The target is a phage tail assembly chaperone-like domain-containing protein from Gammaproteobacteria.

Target sequence: MTVYQTEEMIVQSKWGDVRYARAILLKQADEMVNIANDKGEDSALFRQYRQSLRDIPQTYDNPDDIIWPAKPTL

Starting antibody Fv, numbered sequentially along each chain: VH: EVQLVESGGGLVQPGGSLRLSCAASGFNVSYYTMSWVRQAPGKGLEWVASIRTYKGTTDYADSVKGRFTISADTSKNTAYLQMNSLRAEDTAVYYCARLDEKYWAFDLWGQGTLVTVSS VL: DIQMTQSPSSLSASVGDRVTITCRASQDILDELAWYQQKPGKAPKLLIYSASSLASGVPSRFSGSGSGTDFTLTISSLQPEDFATYYCQQNDSLPWTFGQGTKVEIK

Computed backbone of the complex, before any changes:
Amino acid sequence: MTVYQTEEMIVQSKWGDVRYARAILLKQADEMVNIANDKGEDSALFRQYRQSLRDIPQTYDNPDDIIWPAKPTL
Amino acid sequence: EVQLVESGGGLVQPGGSLRLSCAASGFNVSYYTMSWVRQAPGKGLEWVASIRTYKGTTDYADSVKGRFTISADTSKNTAYLQMNSLRAEDTAVYYCARLDEKYWAFDLWGQGTLVTVSS
Amino acid sequence: DIQMTQSPSSLSASVGDRVTITCRASQDILDELAWYQQKPGKAPKLLIYSASSLASGVPSRFSGSGSGTDFTLTISSLQPEDFATYYCQQNDSLPWTFGQGTKVEIK
Repeated sequence: MTVYQTEEMIVQSKWGDVRYARAILLKQADEMVNIANDKGEDSALFRQYRQSLRDIPQTYDNPDDIIWPAKPTL
Repeated sequence: EVQLVESGGGLVQPGGSLRLSCAASGFNVSYYTMSWVRQAPGKGLEWVASIRTYKGTTDYADSVKGRFTISADTSKNTAYLQMNSLRAEDTAVYYCARLDEKYWAFDLWGQGTLVTVSS
Repeated sequence: DIQMTQSPSSLSASVGDRVTITCRASQDILDELAWYQQKPGKAPKLLIYSASSLASGVPSRFSGSGSGTDFTLTISSLQPEDFATYYCQQNDSLPWTFGQGTKVEIK
């Protein structure tokens, strides 16, 4: 059986890991926005964090170059 | 040439079981999420199950959870769908599809295999 | 779960017509949307990813637009091979969900 392995396929599995990590962080970001709103506090930092996470696939070509946004504190 | 070929569909009675196979060529399944998407006759597309072969993790649609099991054998470059406790509403063409991991869109599809669940 | 609603469910058109199909998500999905074409008896084929990016080998008469909740697939000049059913799919979160489809028929 011929193995069809290239650098492109390795990058695919790394993007898979990125997508699942991002999904977890997006869920947490939604919770942070909800908590801030429930306390009557400004949720802008948490919305900016969420937007930075959502933009990762559009911002980076190489998953090794990703700089994950810092999680803001309440 | 990059392709997916499904097999194992057929006629089965309610409560029965079938195992579907998806043989891949031209790429290595071990770097991709492999998925099953089904289409009931005259109906739209429904995602069924996925396996992240590079992690071994699985996800299922609620409608099949507990009844279907997705797996992969990387030495055979093949994904499988074990379908148990089949119901009439599981009647569909079952497509195997490869996920583009960056964009989470299905960029490669097999021809499909028909599963008919009927008494 | 994110619900995807397409409209119209079907339309009749002539070769050369401009065709517009819409897709609405039940919540903001940014640009996380794909479009597929399916001909009778055939597997779906990816046309558009990320709302507006053409997949490899897709003719330039196909275009996608939109962000947030409202998305459009446009065929600028319908060709005989474009008579098919078109599906949108959100790829923002699991479970991945598809629109009900839009059938484009010969007038």

All structures and effects on binding are computed, and none has been tested experimentally.

The first candidate combines VH Y31F and D59A. In the starting design, which serves as the template, VH Tyr31 rests against target Met9 and Ile10, and VH Asp59 hydrogen-bonds to target Tyr20. The candidate ranks far lower and cannot be placed reliably on the target. Both substitutions remove polar groups, but their effects cannot be separated.

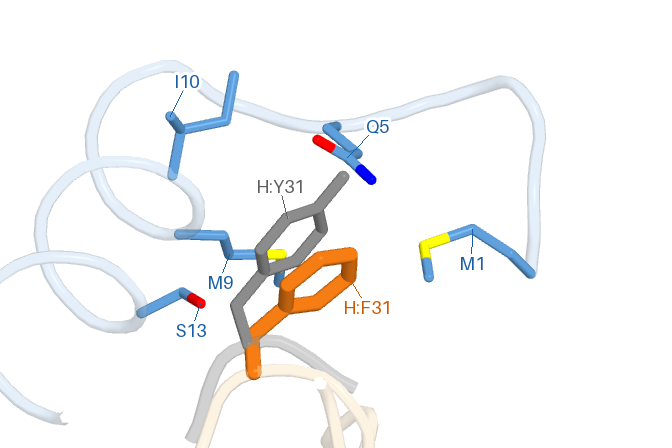
VH Y31F near target Met9, Ile10 and Ser13, with the old side chain gray, the new one orange and target residues blue. Throughout, dashed lines are the polar contacts of just the one model drawn; some don't hold up in repeat predictions, and the text doesn't count them.

VL E32T and N91D replace a glutamate that forms salt bridges with target Arg19 and Arg22 and an asparagine that grazes Arg19. Predicted affinity is much lower, and the binding mode is uncertain. Threonine cannot balance the arginines' charge, and the added aspartate apparently does not compensate.

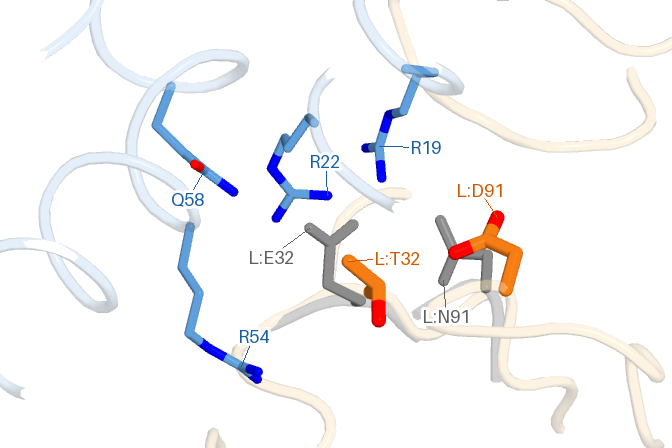
VL E32T and N91D overlaid on the template's pose, near target Arg19 and Arg22.

The next candidate carries VH G26E, Y54F and D100E. VH Tyr54 lies against target Ser13 and Gly16, while VH Gly26 and Asp100 lightly contact target Tyr4 and Gln12, respectively. The combination is predicted to be very harmful. No dependable complex emerges, so contacts cannot identify the cause.

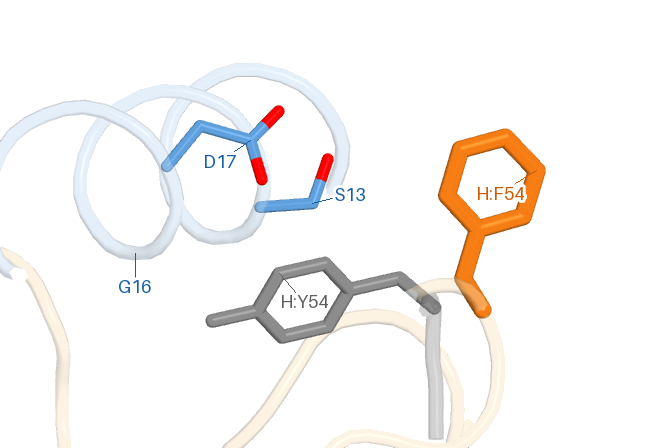
VH Y54F overlaid on the template's pose, near target Ser13, Gly16 and Asp17.

VH Y31K and D59S change the tyrosine on target Met9 and Ile10 and the aspartate bonded to target Tyr20. This pair ranks far below the template, with no well-defined pose. A charged lysine may suit that nonpolar patch poorly, although loss of VH Asp59, shared with the first candidate, is also a possible cause.

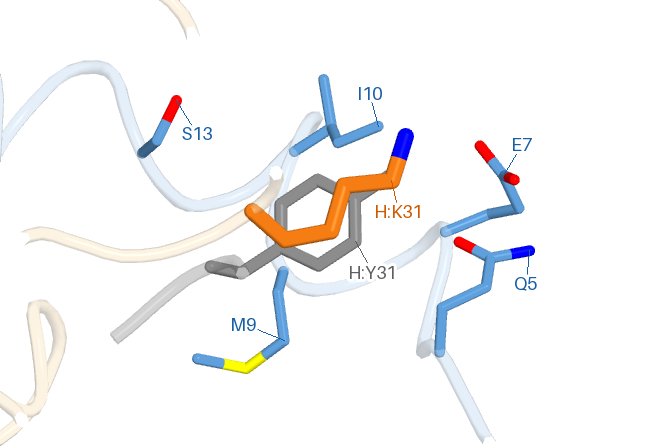
VH Y31K beside target Met9, Ile10 and Ser13.

VH F27M, K55H and D100V alter the lysine paired with target Asp17 and two residues in marginal contact with target Tyr4 and Gln12. Predicted affinity is lower. VH His55 hydrogen-bonds to Asp17, VH Met27 has no stable contact, and VH Val100 only brushes Gln12. Trading a salt bridge for a hydrogen bond may contribute.

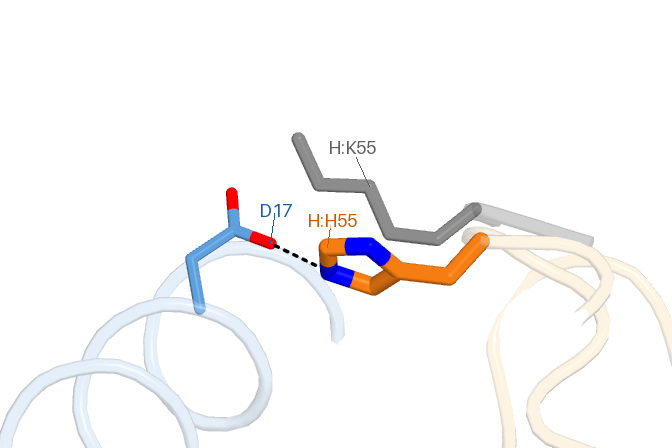
VH K55H beside target Asp17.

VH Y32E and K102Q are tested with VL D92N. VH Tyr32 contacts target Met9 and Gln12; VH Lys102 engages target Trp15, Arg19, Tyr60 and Asp61; and VL Asp92 pairs with target Arg54. The candidate ranks lower. The pose shifts, leaving VH Glu32 without a steady partner, VH Gln102 against Gln12 and VL Asn92 with only glancing contacts. Removing an aromatic contact and both salt bridges probably loosens the original arrangement.

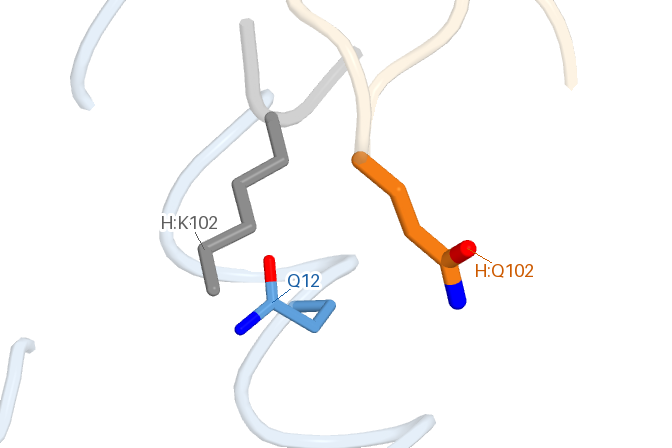
VH K102Q near target Gln12, with the template overlaid on the new pose.

Another candidate joins VH D100E and K102H with VL D31N. VH Asp100 scarcely reaches target Gln12, VH Lys102 forms a salt bridge with target Asp61, and VL Asp31 hydrogen-bonds to target Gln58. The set is predicted to be helpful and becomes the template. VH Glu100 hydrogen-bonds to Gln12, and VL Asn31 keeps the Gln58 bond. VH His102 gives up the salt bridge but fits against target Trp15, Pro57 and Asp61, bonding to the backbone of Pro57 and Tyr60. The ring's fit may outweigh the lost charge pair.

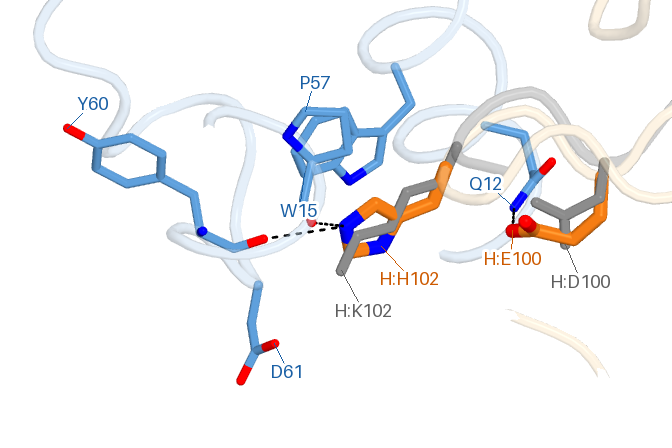
VH K102H and D100E among target Gln12, Trp15, Pro57, Tyr60 and Asp61.

VH N28Y and VL L30W enlarge residues that touch target Met9 and Arg54, respectively. Predicted affinity is higher, and both are carried forward. The new rings keep the same partners, and VH Tyr31 gains a backbone hydrogen bond with target Ser13, although VL Asn31 loses its hold on target Gln58. Aromatic faces plausibly offer more surface to methionine and to arginine's flat, charged group.

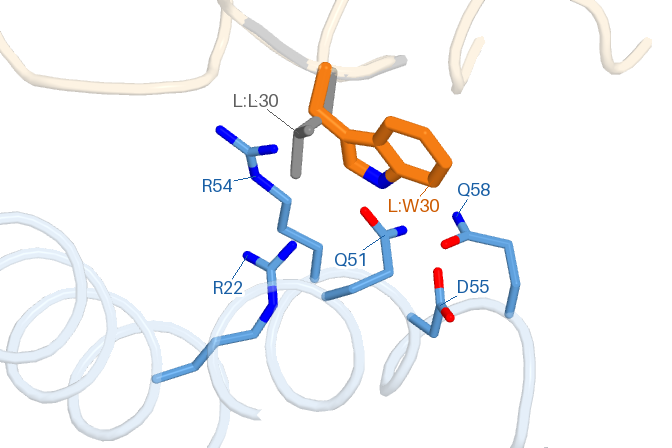
VL L30W near target Arg54, Asp55 and Gln58, with the previous template overlaid on the new pose.

VH Y28H and Y32G replace tyrosines lying on target Met9 and Gln12, respectively. The result ranks much lower. VH His28 still meets Met9, but VH Gly32 makes no lasting contact, and VH Tyr54 leaves target Ser13 and Gly16. Deleting the ring at VH position 32 may leave a gap and make the loop more flexible.

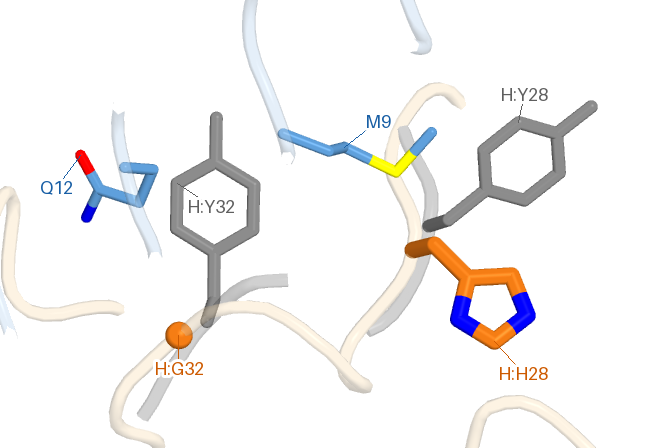
VH Y28H and Y32G beside target Met9 and Gln12.

VH Y28R, Y31S and E101Q come next. Both tyrosines contact target Met9, VH Tyr31 also meets target Ile10 and Ser13, and VH Glu101 lies along target Gln12, Trp15 and Gly16. Together they are predicted to be harmless, ranking about level with the template, which is retained. VH Arg28 and Ser31 both touch Met9, and VH Gln101 preserves the glutamate's contacts. New hydrogen bonds from the serine to target Gln5 and the Met9 backbone may offset lost aromatic packing.

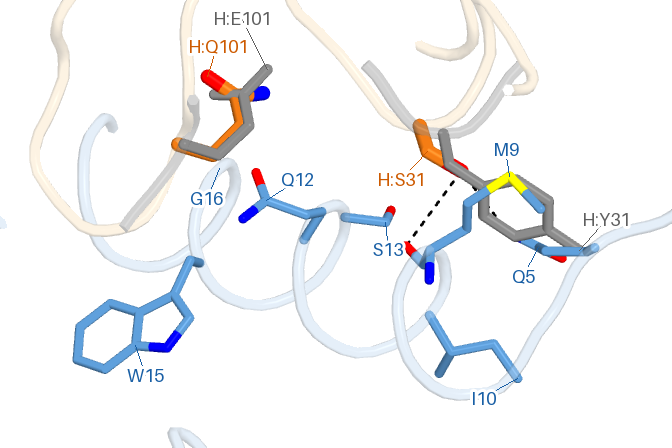
VH E101Q and Y31S near target Gln5, Met9, Gln12 and Trp15.

VH E100D and E101H, with VL W30L, change both glutamates bonded to target Gln12 and the tryptophan on target Arg54. The combination is predicted to be harmful. VH Asp100 and His101 still bond to Gln12, and VL Leu30 still touches Arg54, but VH Tyr31 and Tyr54 lose contacts with target Ser13. Reduced coverage of Arg54 or the bulky histidine could be responsible.

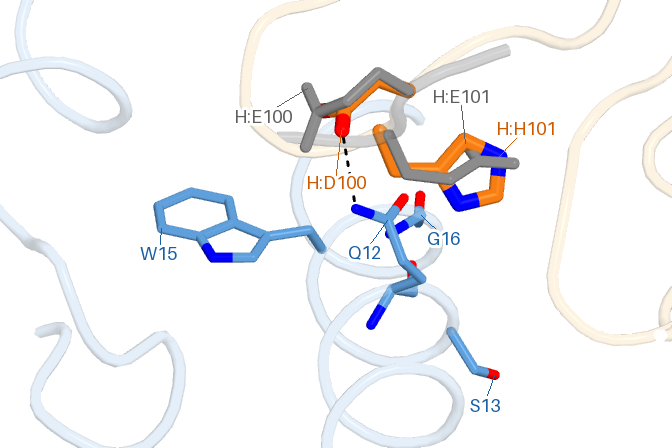
VH E101H and E100D beside target Gln12, Ser13, Trp15 and Gly16.

With VH E101V and VL W30Y, the substitutions again fall on the glutamate beside target Gln12, Trp15 and Gly16 and the tryptophan on target Arg54. Predicted affinity is far lower. Both new residues keep most of these partners, but the pose moves: VH His102 loses target Trp15 and Pro57, and VL Asp92 approaches the like-charged target Asp30. Valine's branching near the backbone may disturb CDR-H3, though its effect is not isolated.

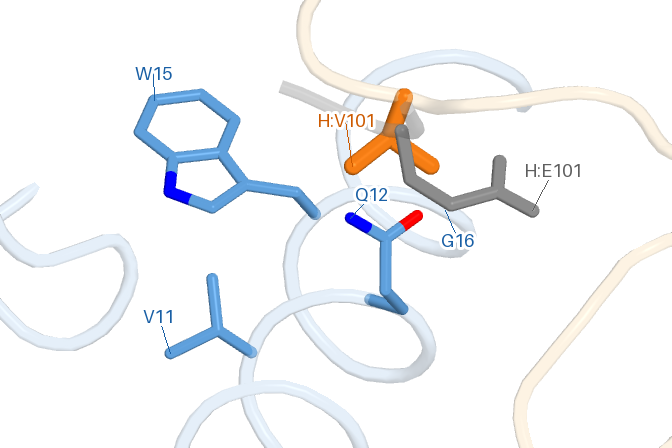
VH E101V near target Gln12, Trp15 and Gly16.

VH Y54I and E101A shorten the tyrosine on target Ser13 and Gly16 and the glutamate along target Gln12, Trp15 and Gly16. This candidate ranks higher and becomes the template. VH Ile54 has no persistent contact, while VH Ala101 retains the backbone bond to Gln12 and packing with Gln12 and Trp15. VH Phe27 now reaches target Met9 and VH Thr33 bonds to target Tyr20, although VH Lys55 loses its salt bridge to target Asp17. Smaller side chains may let neighboring residues settle more favorably.

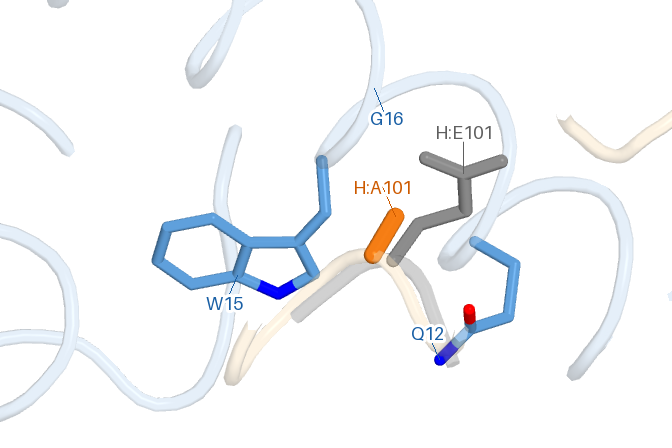
VH E101A beside target Gln12, Trp15 and Gly16.

VH H102K and VL N31D restore starting residues in place of the histidine against target Trp15, Pro57 and Asp61 and the asparagine skimming target Gln58. The pair ranks lower. VH Lys102 regains the Asp61 salt bridge and VL Asp31 the Gln58 hydrogen bond, but the Pro57 contacts disappear. This suggests that shape matters more than positive charge at VH position 102.

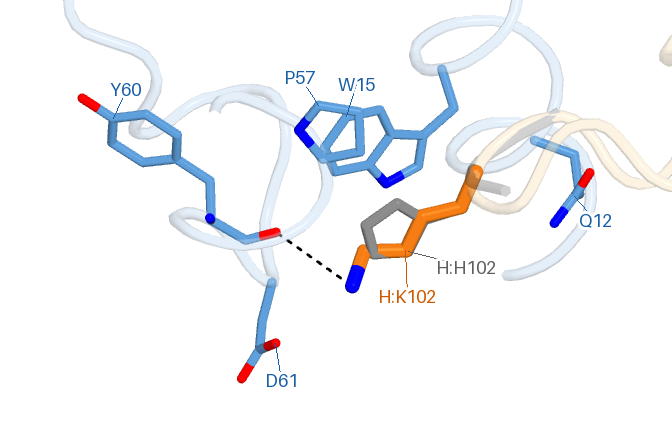
VH H102K among target Trp15, Pro57, Tyr60 and Asp61.

VH Y32I and H102R replace the tyrosine on target Met9 and Gln12 and the same histidine beside target Trp15 and Pro57. Predicted affinity is lower than the template's. VH Ile32 keeps both partners, but VH Tyr28 loses target Thr6 and Met9. VH Arg102 pairs with target Asp61 and retains the backbone bonds, yet no longer packs against Pro57. Poorer packing in either loop could explain the decline.

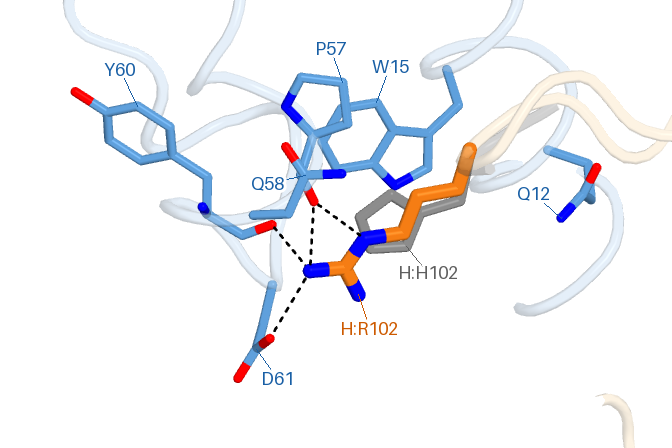
VH H102R near target Trp15, Pro57, Tyr60 and Asp61.

VH Y31W and A101T accompany VL E32M. VH Tyr31 covers target Thr6, Met9, Ile10 and Ser13; VH Ala101 touches target Gln12 and Trp15; and VL Glu32 bridges target Arg19 and Arg22. The set is predicted to be strongly harmful, and its placement is unreliable. Loss of the salt bridges is a plausible cause, as with VL E32T, but the larger VH side chains may also crowd the interface.

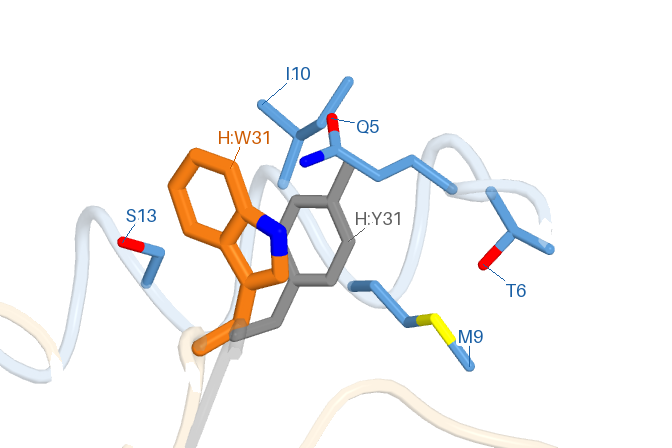
VH Y31W beside target Thr6, Met9, Ile10 and Ser13.

VH Y32M removes the ring on target Met9 and Gln12, and VL W30Q removes the ring on target Arg54 and Asp55. The candidate ranks far lower. In a shifted pose, VL Gln30 touches Arg54 and hydrogen-bonds to Asp55, but VH Met32 finds no stable partner, and VH Gly26 and Tyr28 lose target Tyr4. Flexible side chains may hold the orientation less well than the rings do.

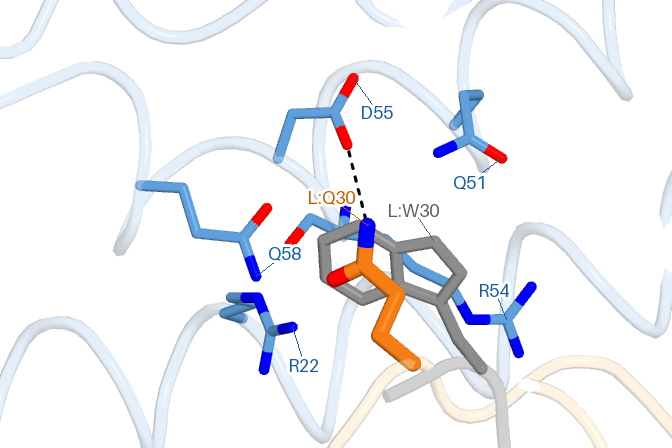
VL W30Q near target Arg54, Asp55 and Gln58.

VH T33E is combined with VL N31D and S52T. VH Thr33 hydrogen-bonds to target Tyr20, VL Asn31 grazes target Gln58, and VL Ser52 has no regular contact. Predicted affinity is essentially unchanged, and the template stays. VH Glu33 keeps the Tyr20 bond, VL Asp31 bonds to Gln58, and VL Thr52 remains unengaged. Target Arg54 trades VL Asp28 for VL Glu32 as its salt-bridge partner, so gains and losses may cancel.

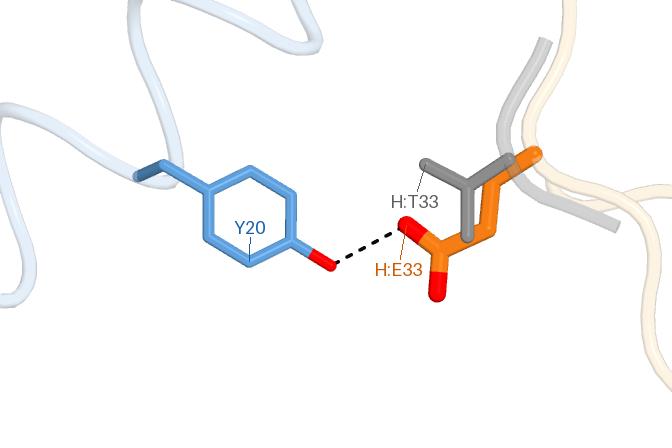
VH T33E beside target Tyr20.

The best design carries VH N28Y, Y54I, D100E, E101A and K102H with VL L30W and D31N, and its predicted affinity is far higher than that of the starting design.

Final sequence: VH: EVQLVESGGGLVQPGGSLRLSCAASGFYVSYYTMSWVRQAPGKGLEWVASIRTIKGTTDYADSVKGRFTISADTSKNTAYLQMNSLRAEDTAVYYCARLEAHYWAFDLWGQGTLVTVSS VL: DIQMTQSPSSLSASVGDRVTITCRASQDIWNELAWYQQKPGKAPKLLIYSASSLASGVPSRFSGSGSGTDFTLTISSLQPEDFATYYCQQNDSLPWTFGQGTKVEIK

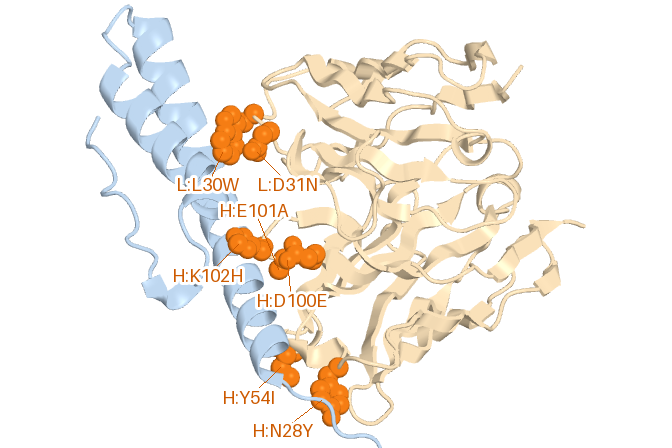
The final complex, with the target pale blue, the binder pale orange and side chains that differ from the start as orange spheres.

Because substitutions are tested in groups, preferences at single positions are inferences. The predictions favor an aromatic CDR-H1, with VH Phe27, Tyr28, Tyr31 and Tyr32 gathered around target Met9, although arginine at 28 and serine at 31 are tolerated in one combination. In CDR-H3, they favor VH Glu100 bonding to target Gln12, a small alanine at VH 101, and VH His102 against target Trp15 and Pro57. The target's basic patch is best matched by VL Trp30 and Asp28 at Arg54 and by VL Glu32 at Arg19 and Arg22. VH Arg52, paired with target Asp17, and VH Trp104, against target Arg19 and Tyr20, also support the modeled interface but are never varied.

The predictions disfavor combinations that replace VH Tyr32, remove the acid at VL 32 or VH 59, shrink VL Trp30, or put valine, threonine or histidine at VH 101. They also argue against giving up the close fit of VH His102 for a lysine or arginine salt bridge to target Asp61.